A cysteine near the end of a helix, beside a leucine and an isoleucine, marked the site on a DUF982 domain-containing protein from an unclassified Rhizobium. The starting binder, a nanobody, covered this patch and ran its CDR3 loop along the target's N-terminal strand. All structures and binding effects were computed, not measured.

Target sequence: MGEVVAVQMKAHWSMPVSITTPQRLIKVVRGPEEAHAALMHAWPDGVHRDRFLSAKRACIAALCGRQTPQYARTMFVYACQEARIPYREGNLPL

Starting nanobody: QVQLQESGGGLVQPGGSLRLSCAASGLSSGINVMSWYRQAPGKERELVATTVLKTGDTQYADSVKGRFTISRDNAKNTVSLQMNSLKPEDTAVYYCNLAQPRGSWLYHYWGQGTQVTVSS

In silico complex, binder last:
């Protein structure tokens, strides 16, 4: 049985992104995992374009350690802009 | 409680194929991201391929696209890396990695590695 080594790192953004989903729900997105879930499950149909794809890729890259969580946040915000999803950046919910 | 067991490494001639496997236990109910990394002597460890177990989304390093395929068997909690058209520069120790977010922290679990040698 292979022995494993565990390494932990901070995954959450210091500044969350709050979005309003197409179902008019407020979601506070705190890091790459939650951003990936929002892209997969809360994005409007028909707006899966370049920035959506880049954000999805960046979130996965951050989760596997290939990219920083901060880069994934930047790409996630760009995807919100592309899809015209209302969002707010900040430490407090909307 | 997380356990990772790599297998399938070996010696192969250039142009040959190998299939690596990684069996995992201790998966979370949330996202589980499994990856293959490799490290050649004197070089930094590099990402080779990644899959998200729940969704099947994959990513590959440019150097292996078209030659390597990552796949998953969620019933067995196993990921595999099919490596075709192997080149001497693919020689490395290949590591299985499991990434799990837990609260505000991301945990990476590393296997012990399996040697792949491509020799003419």
């Amino acid at each position: 049985m292979g022995e494993v080594v565990a390494v932990q790192m901070k995954a959450h953004w210091s500044m969350p992104v709050s979005i309003t989903t197409p179902q008019r729900l407020i979601k506070v997105v705190r890091g790459p995992e939650e951003a990936h879930a929002a892209l997969m499950h809360a994005w409007p149909d028909g707006v899966h374009r370049d920035r959506f794809l880049s954000a999805k890729r960046a979130c996965i890259a951050a989760l596997c350690g290939r990219q920083t969580p901060q880069y994934a946040r930047t790409m996630f915000v760009y995807a919100c802009q592309e899809a015209r999803i209302p969002y707010r950046e900040g430490n407090l919910p909307l | 409680q997380v356990q990772l067991q790599e297998s399938g490494g070996g010696l192969v001639q250039p142009g040959g194929s190998l299939r690596l496997s990684c069996a995992a236990s201790g998966l979370s109910s949330g996202i589980n991201v499994m990856s293959w990394y490799r490290q050649a002597p004197g070089k930094e460890r590099e990402l080779v391929a990644t899959t998200v177990l729940k969704t099947g989304d994959t990513q590959y390093a440019d150097s292996v696209k078209g030659r390597f395929t990552i796949s998953r068997d969620n019933a067995k909690n196993t990921v595999s890396l099919q490596m075709n058209s192997l080149k001497p520069e693919d020689t490395a120790v290949y590591y299985c990695n499991l990434a799990q977010p837990r609260g505000s922290w991301l945990y990476h679990y590393w296997g012990q590695g399996t040697q792949v040698t491509v020799s003419s």

Residues were numbered sequentially along each chain, without an antibody numbering scheme.

## Round 1: positions 33 and 54

The binder received isoleucine in place of Val33, a CDR1 residue touching target Leu63, and arginine in place of Lys54, a CDR2 residue without a lasting partner. Predicted engagement improved relative to the starting design, and both changes were carried forward. Ile33 reached target Ile60, Leu63 and Cys64, while binder Tyr37 and Thr50 gained hydrogen bonds to target Arg66. Arg54 stayed unengaged, so fuller hydrophobic packing at 33 was the likelier cause, although neither change was tested alone.

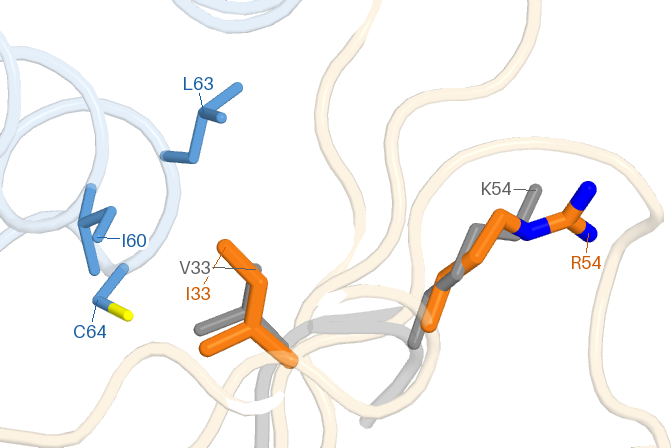
Isoleucine in place of Val33 and arginine in place of Lys54, with old side chains gray, new ones orange, and target Ile60, Leu63 and Cys64 blue. Dashes in these pictures mark polar contacts in a single prediction; only those that persist from model to model count as bonds in the text.

## Round 2: positions 57 and 105

Isoleucine in place of Asp57 (CDR2) accompanied glutamate in place of Trp105 (CDR3). Asp57 had formed a salt bridge with target Lys56, hydrogen-bonded to His36 and touched Ile60; Trp105 had rested on target Gln8 and Met9. The predicted outcome was a large loss of affinity, and both were discarded. No reliable complex emerged. Losing the aspartate's polar bonds was a plausible cause, but the two changes could not be separated.

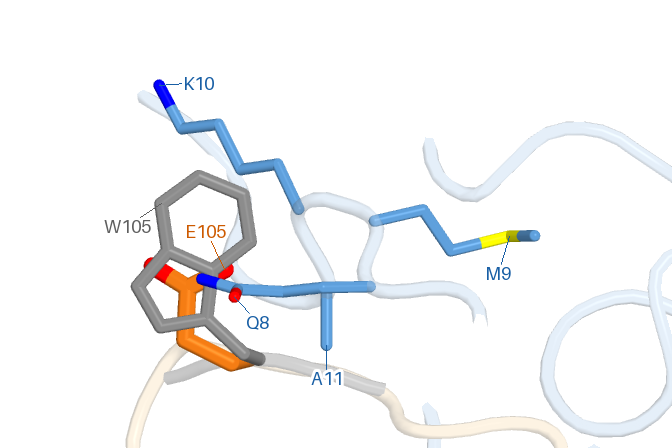
Glutamate in place of Trp105, with target Gln8, Met9, Lys10 and Ala11.

## Round 3: position 31

Phenylalanine in place of Ile31 enlarged a CDR1 residue lying against target Glu33 and His36. Modelled binding went down sharply, and the change was set aside. The ring kept both contacts and added target Leu63, but binder Tyr37 and Gln112 lost their hydrogen bonds to target Arg66 and Gly2, respectively. In this background, accommodating the ring may have cost contacts elsewhere.

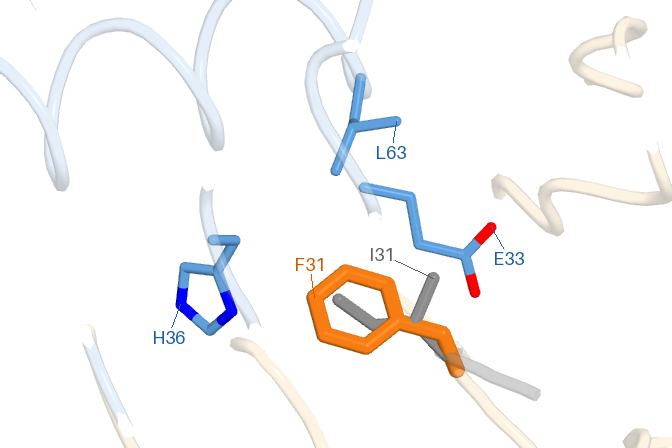
Phenylalanine in place of Ile31, with target Glu33, His36 and Leu63.

## Round 4: position 103

Alanine in place of Gly103 added a methyl group where CDR3 grazed target His12. The variant was predicted to bind about as well as the running best, which was retained. Ala103 only brushed target Met9 and Ala11. Neighbouring binder residues gained backbone bonds to target Val7 and Met9, perhaps offsetting packing lost on the helices.

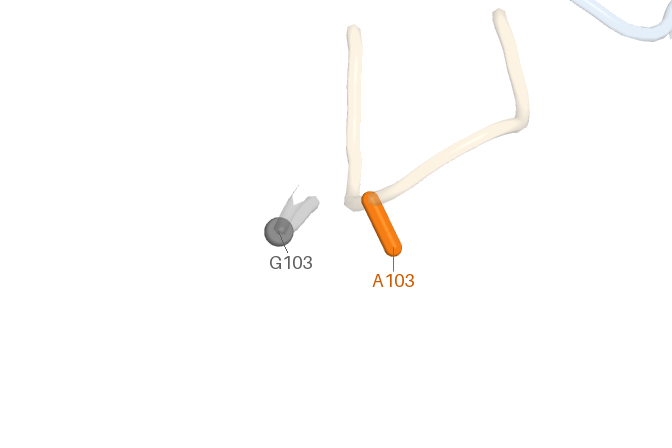
Alanine in place of Gly103, with no target residue near enough to draw.

## Round 5: positions 50 and 109

Proline in place of Thr50 (CDR2) was paired with valine in place of Tyr109 (CDR3). Thr50 had hydrogen-bonded to target Arg66, and Tyr109 had covered target Val4. On this prediction, the pair would make binding weaker, and it was dropped. Pro50 met target Ile60 and Val109 met target Gly2, while target Arg66 lost its bonds to binder positions 37 and 50. Proline's missing hydroxyl, its constrained backbone or valine's smaller surface could each have contributed.

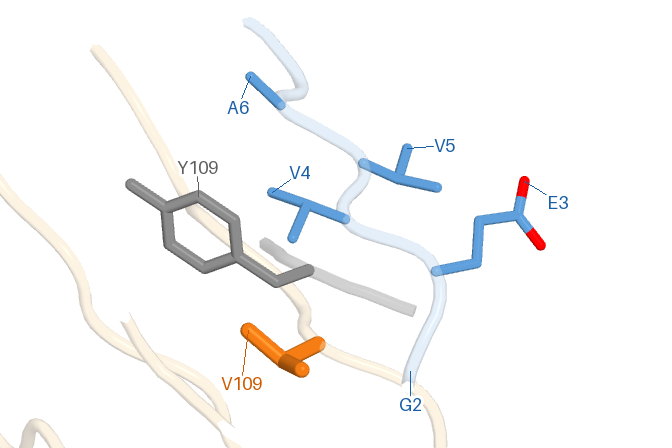
Valine in place of Tyr109, with target Gly2 through Ala6.

## Round 6: positions 31 and 50

Histidine in place of Ile31 came with glutamine in place of Thr50. The isoleucine had contacted target Glu33 and His36, and the threonine target Arg66. Against the running best, this variant was predicted to be much the weaker binder and was not kept. His31 hydrogen-bonded to both former partners and Gln50 preserved the Arg66 bond, while binder Gln112 lost its bond to target Gly2. The new polar bonds may not have repaid the cost of shedding water.

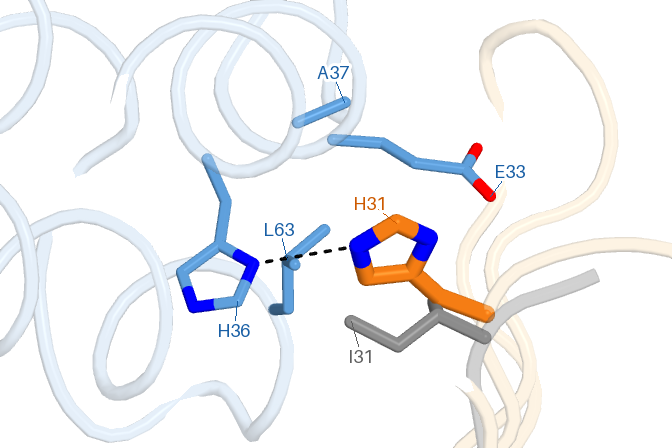
Histidine in place of Ile31, with target Glu33, His36, Ala37 and Leu63.

## Round 7: positions 31 and 106

Phenylalanine in place of Ile31 was combined with threonine in place of Leu106 (CDR3). Ile31 had touched target Glu33 and His36, and Leu106 target Met9 and Leu63. Computed engagement improved relative to the running best, and both changes were adopted.

Phe31 lay against target Glu33, Ile60 and Leu63. Thr106 paired its backbone with target Val7, touched Leu63 and hydrogen-bonded to that residue's backbone. Because phenylalanine alone had fared poorly in round 3, threonine evidently made the difference, perhaps by linking the target's strand and helix while leaving room for the ring. Whether threonine needed the ring was not tested.

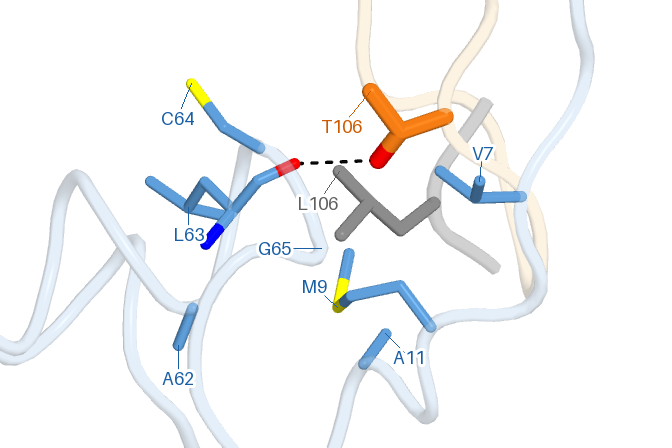
Threonine in place of Leu106, with target Val7, Met9, Leu63 and Cys64.

## Round 8: positions 31 and 103

Aspartate in place of Phe31 accompanied asparagine in place of Gly103. The ring had spanned target Glu33, Ile60 and Leu63, whereas the glycine skimmed target Met9 and Ala11. A large loss of affinity was predicted, and neither change was retained. Asn103 remained peripheral, but Asp31 gave up the packing and sat near target Glu33. Charge repulsion and lost hydrophobic contact probably mattered most, though position 31 was not isolated.

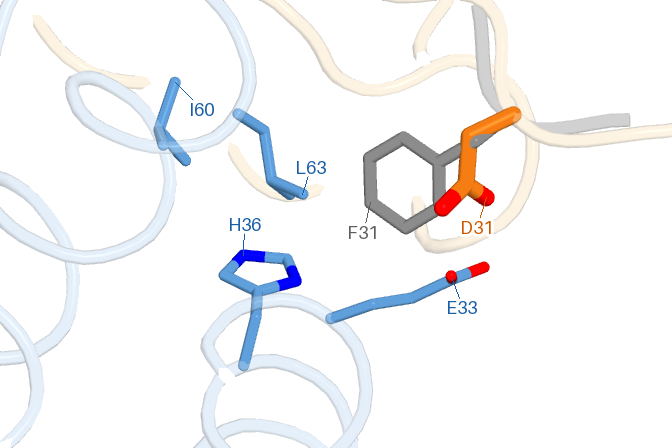
Aspartate in place of Phe31, with target Glu33, His36, Ile60 and Leu63.

## Round 9: position 108

Tyrosine in place of His108 altered a CDR3 residue that touched target Val5 and Cys64 and hydrogen-bonded to both backbones. Predicted binding fell steeply, so histidine stayed. Tyr108 paired with target Val7 instead, contacted Met9 and Leu63 through Gly65, and bonded to the Leu63 and Gly65 backbones. Binder Phe31 and Ile33 both left target Ile60, suggesting that the larger ring found room at the expense of CDR1 packing.

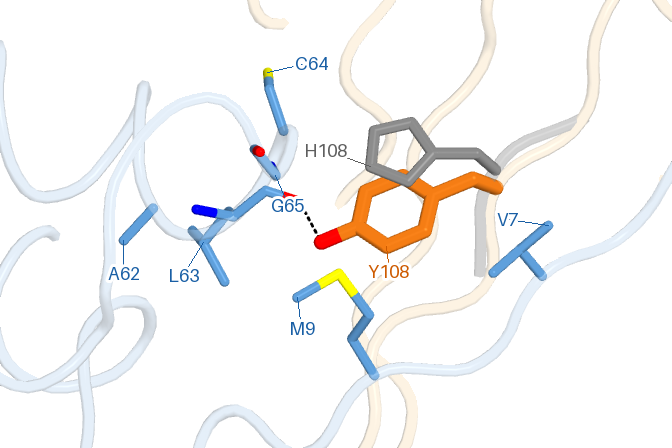
Tyrosine in place of His108, with the old binder overlaid on the new pose and target Val7, Met9 and Ala62 through Gly65 shown.

## Round 10: positions 57 and 99

Proline in place of Asp57 came with isoleucine in place of Ala99 (CDR3). Asp57 had bonded to target His36 and Lys56 and touched Met40; Ala99 had scarcely reached target Cys64. The variant was computed to bind far worse than the running best and was discarded. Ile99 pressed against Cys64, but Pro57 held no partner, the binder shifted, and its Gln59 left target Lys56, Arg57 and Ile60. CDR2 had probably lost an anchor, although bulk at 99 could also have moved the binder.

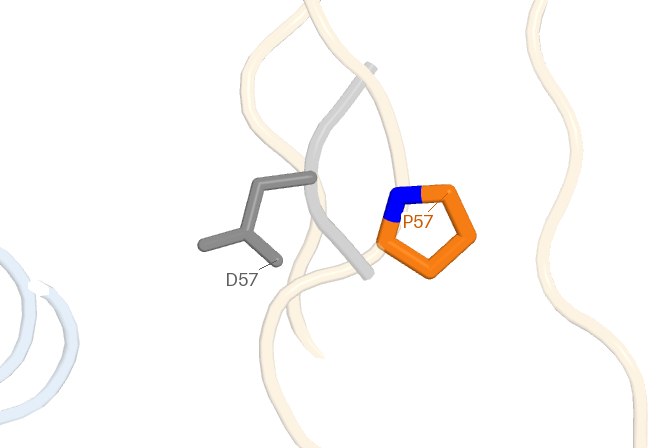
Proline in place of Asp57, with the old binder overlaid on the new pose and no target residue near enough to draw.

## Round 11: positions 33 and 57

Leucine in place of Ile33 was paired with serine in place of Asp57. Ile33 had rested on target Ile60 and Cys64, and Asp57 had engaged target His36, Met40 and Lys56. On this prediction, binding would be far weaker, and the pair was rejected. The binder could not be placed with confidence. Serine's inability to form the salt bridge, leucine's different branching, or both may have been responsible.

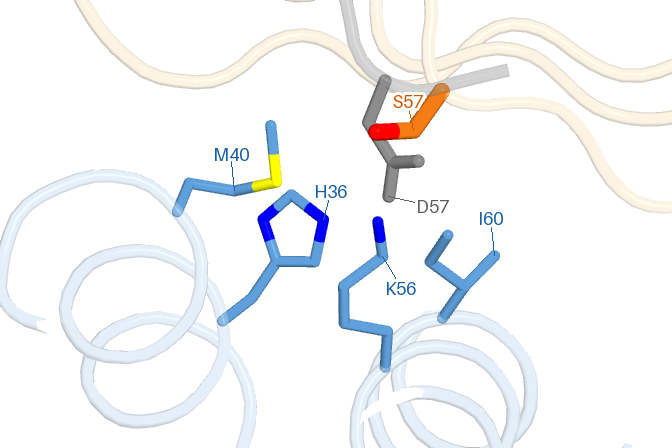
Serine in place of Asp57, with target His36, Met40, Lys56 and Ile60.

## Round 12: position 105

Tyrosine in place of Trp105 exchanged the ring lying along target Ala6, Val7 and Gln8. The variant was expected to be about as good a binder as the running best, and tryptophan remained. Tyr105 kept the contacts with Ala6 and Gln8 but not Val7, suggesting that a smaller aromatic face covered this strand adequately.

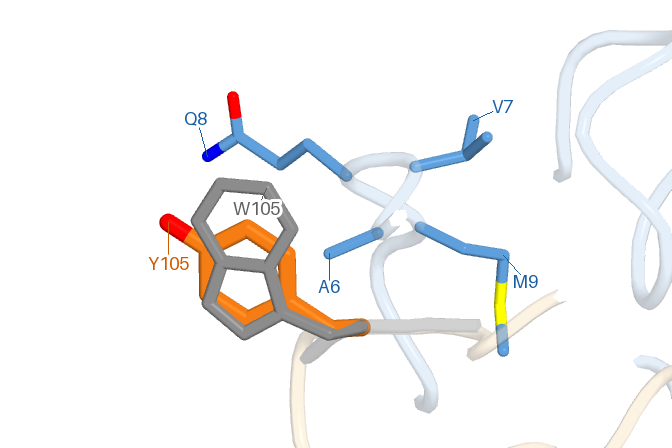
Tyrosine in place of Trp105, with target Ala6 through Met9.

## Round 13: position 101

Isoleucine in place of Pro101 changed a CDR3 residue abutting target Leu63. Predicted engagement was reduced relative to the running best, and proline was kept. Ile101 still touched Leu63, but binder Thr106 no longer packed there. The proline ring may have held the loop in a shape that let both residues reach the leucine.

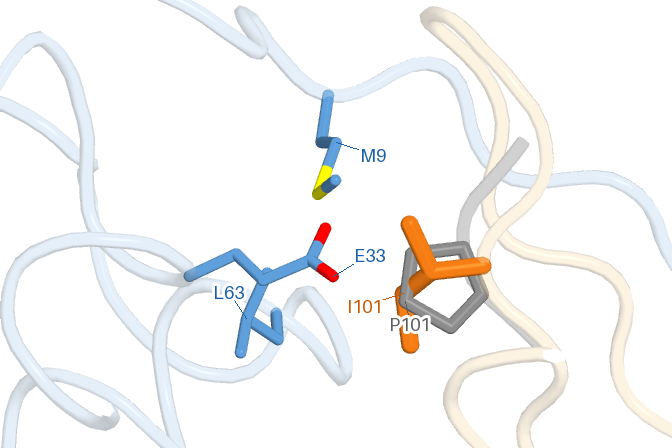
Isoleucine in place of Pro101, with target Met9, Glu33 and Leu63.

## Round 14: position 33

Phenylalanine in place of Ile33 introduced a ring where the binder met target Ile60 and Cys64. The prediction was a large loss of affinity, and the change was dropped. No dependable arrangement was obtained, so contacts offered no explanation. Since valine and isoleucine had both fitted, the ring probably exceeded the available space.

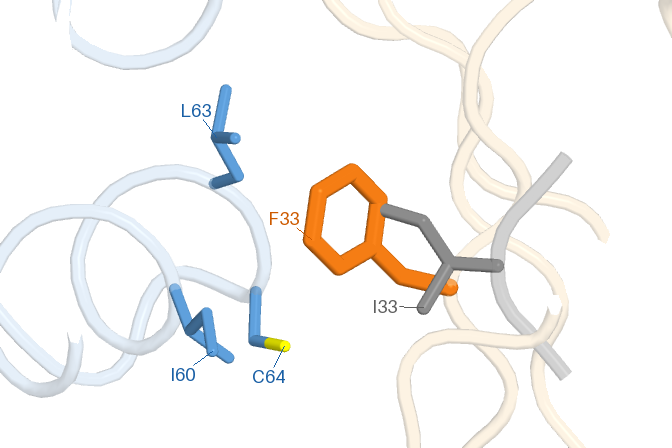
Phenylalanine in place of Ile33, with target Ile60, Leu63 and Cys64.

## Round 15: position 55

Aspartate in place of Thr55 added a charge where CDR2 lightly touched target His36, Met40 and His41. Modelled binding went up, and the change was carried forward. Asp55 settled against target Met40, and binder Ile33 regained target Leu63. A carboxylate may have suited a surface bearing histidines and a lysine, but no new salt bridge appeared, and the contacts explained the gain only partly.

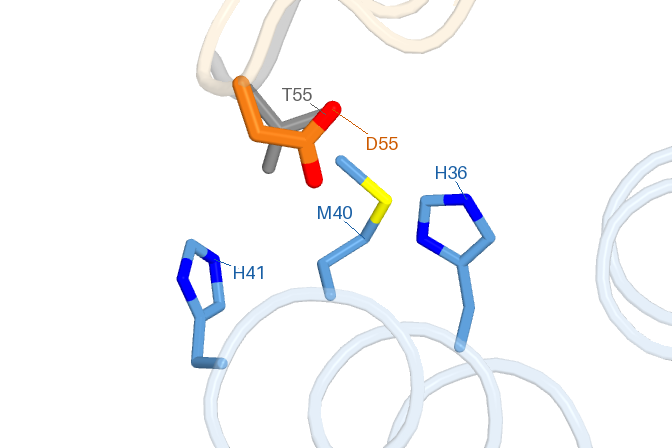
Aspartate in place of Thr55, with target His36, Met40 and His41.

## Round 16: positions 106 and 109

Phenylalanine in place of Thr106 accompanied methionine in place of Tyr109. Thr106 had bonded to the backbones of target Val7 and Leu63, and Tyr109 had lain on target Val4. Versus the running best, the variant was predicted to be a far weaker binder and was not adopted. Met109 kept the Val4 contact. Phe106 paired with target Met9 and touched Ala11 and Leu63, but lacked the bond to the Leu63 backbone. Altered strand pairing and crowding near binder Phe31 were plausible causes, though methionine could not be excluded.

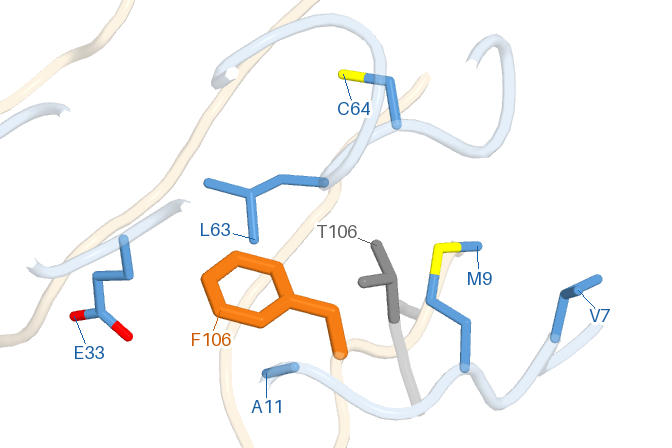
Phenylalanine in place of Thr106, with target Val7, Met9, Ala11 and Leu63.

## The resulting design

The overall best was the round 15 design, carrying Phe31, Ile33, Arg54, Asp55 and Thr106. It was predicted to bind far better than the starting nanobody.

Final sequence: QVQLQESGGGLVQPGGSLRLSCAASGLSSGFNIMSWYRQAPGKERELVATTVLRDGDTQYADSVKGRFTISRDNAKNTVSLQMNSLKPEDTAVYYCNLAQPRGSWTYHYWGQGTQVTVSS

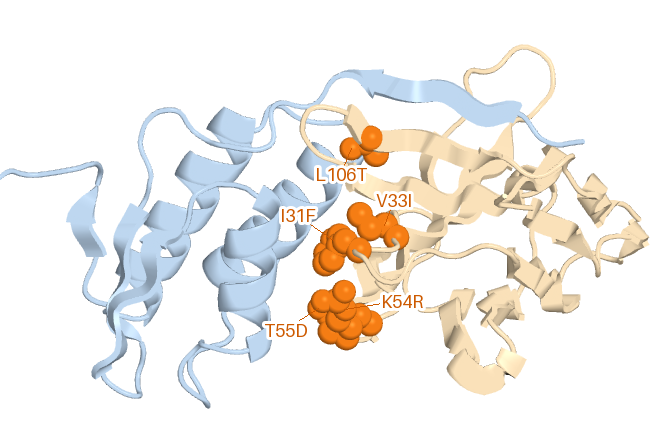
The final complex, with the target pale blue, the binder pale orange and side chains differing from the start as orange spheres.

The predictions favored closely fitted hydrophobic cover for target Ile60, Leu63 and Cys64: isoleucine at binder position 33, proline at 101 and phenylalanine at 31, the last only alongside a small, hydrogen-bonding threonine at 106. They also favored CDR3 backbone pairing with target Glu3, Val5, Val7 and Met9, with histidine at binder position 108 and tryptophan or tyrosine at 105. Facing target His36, Met40 and Lys56, the preferred binder had aspartates at 55 and 57, although Asp57 was never replaced alone.

The predictions disfavored large rings at binder positions 33 and 108 and, on evidence from paired changes, polar residues at 31, phenylalanine at 106, proline at 50 and removal of Asp57. Extra contacts at one position were generally not favored when they displaced contacts elsewhere.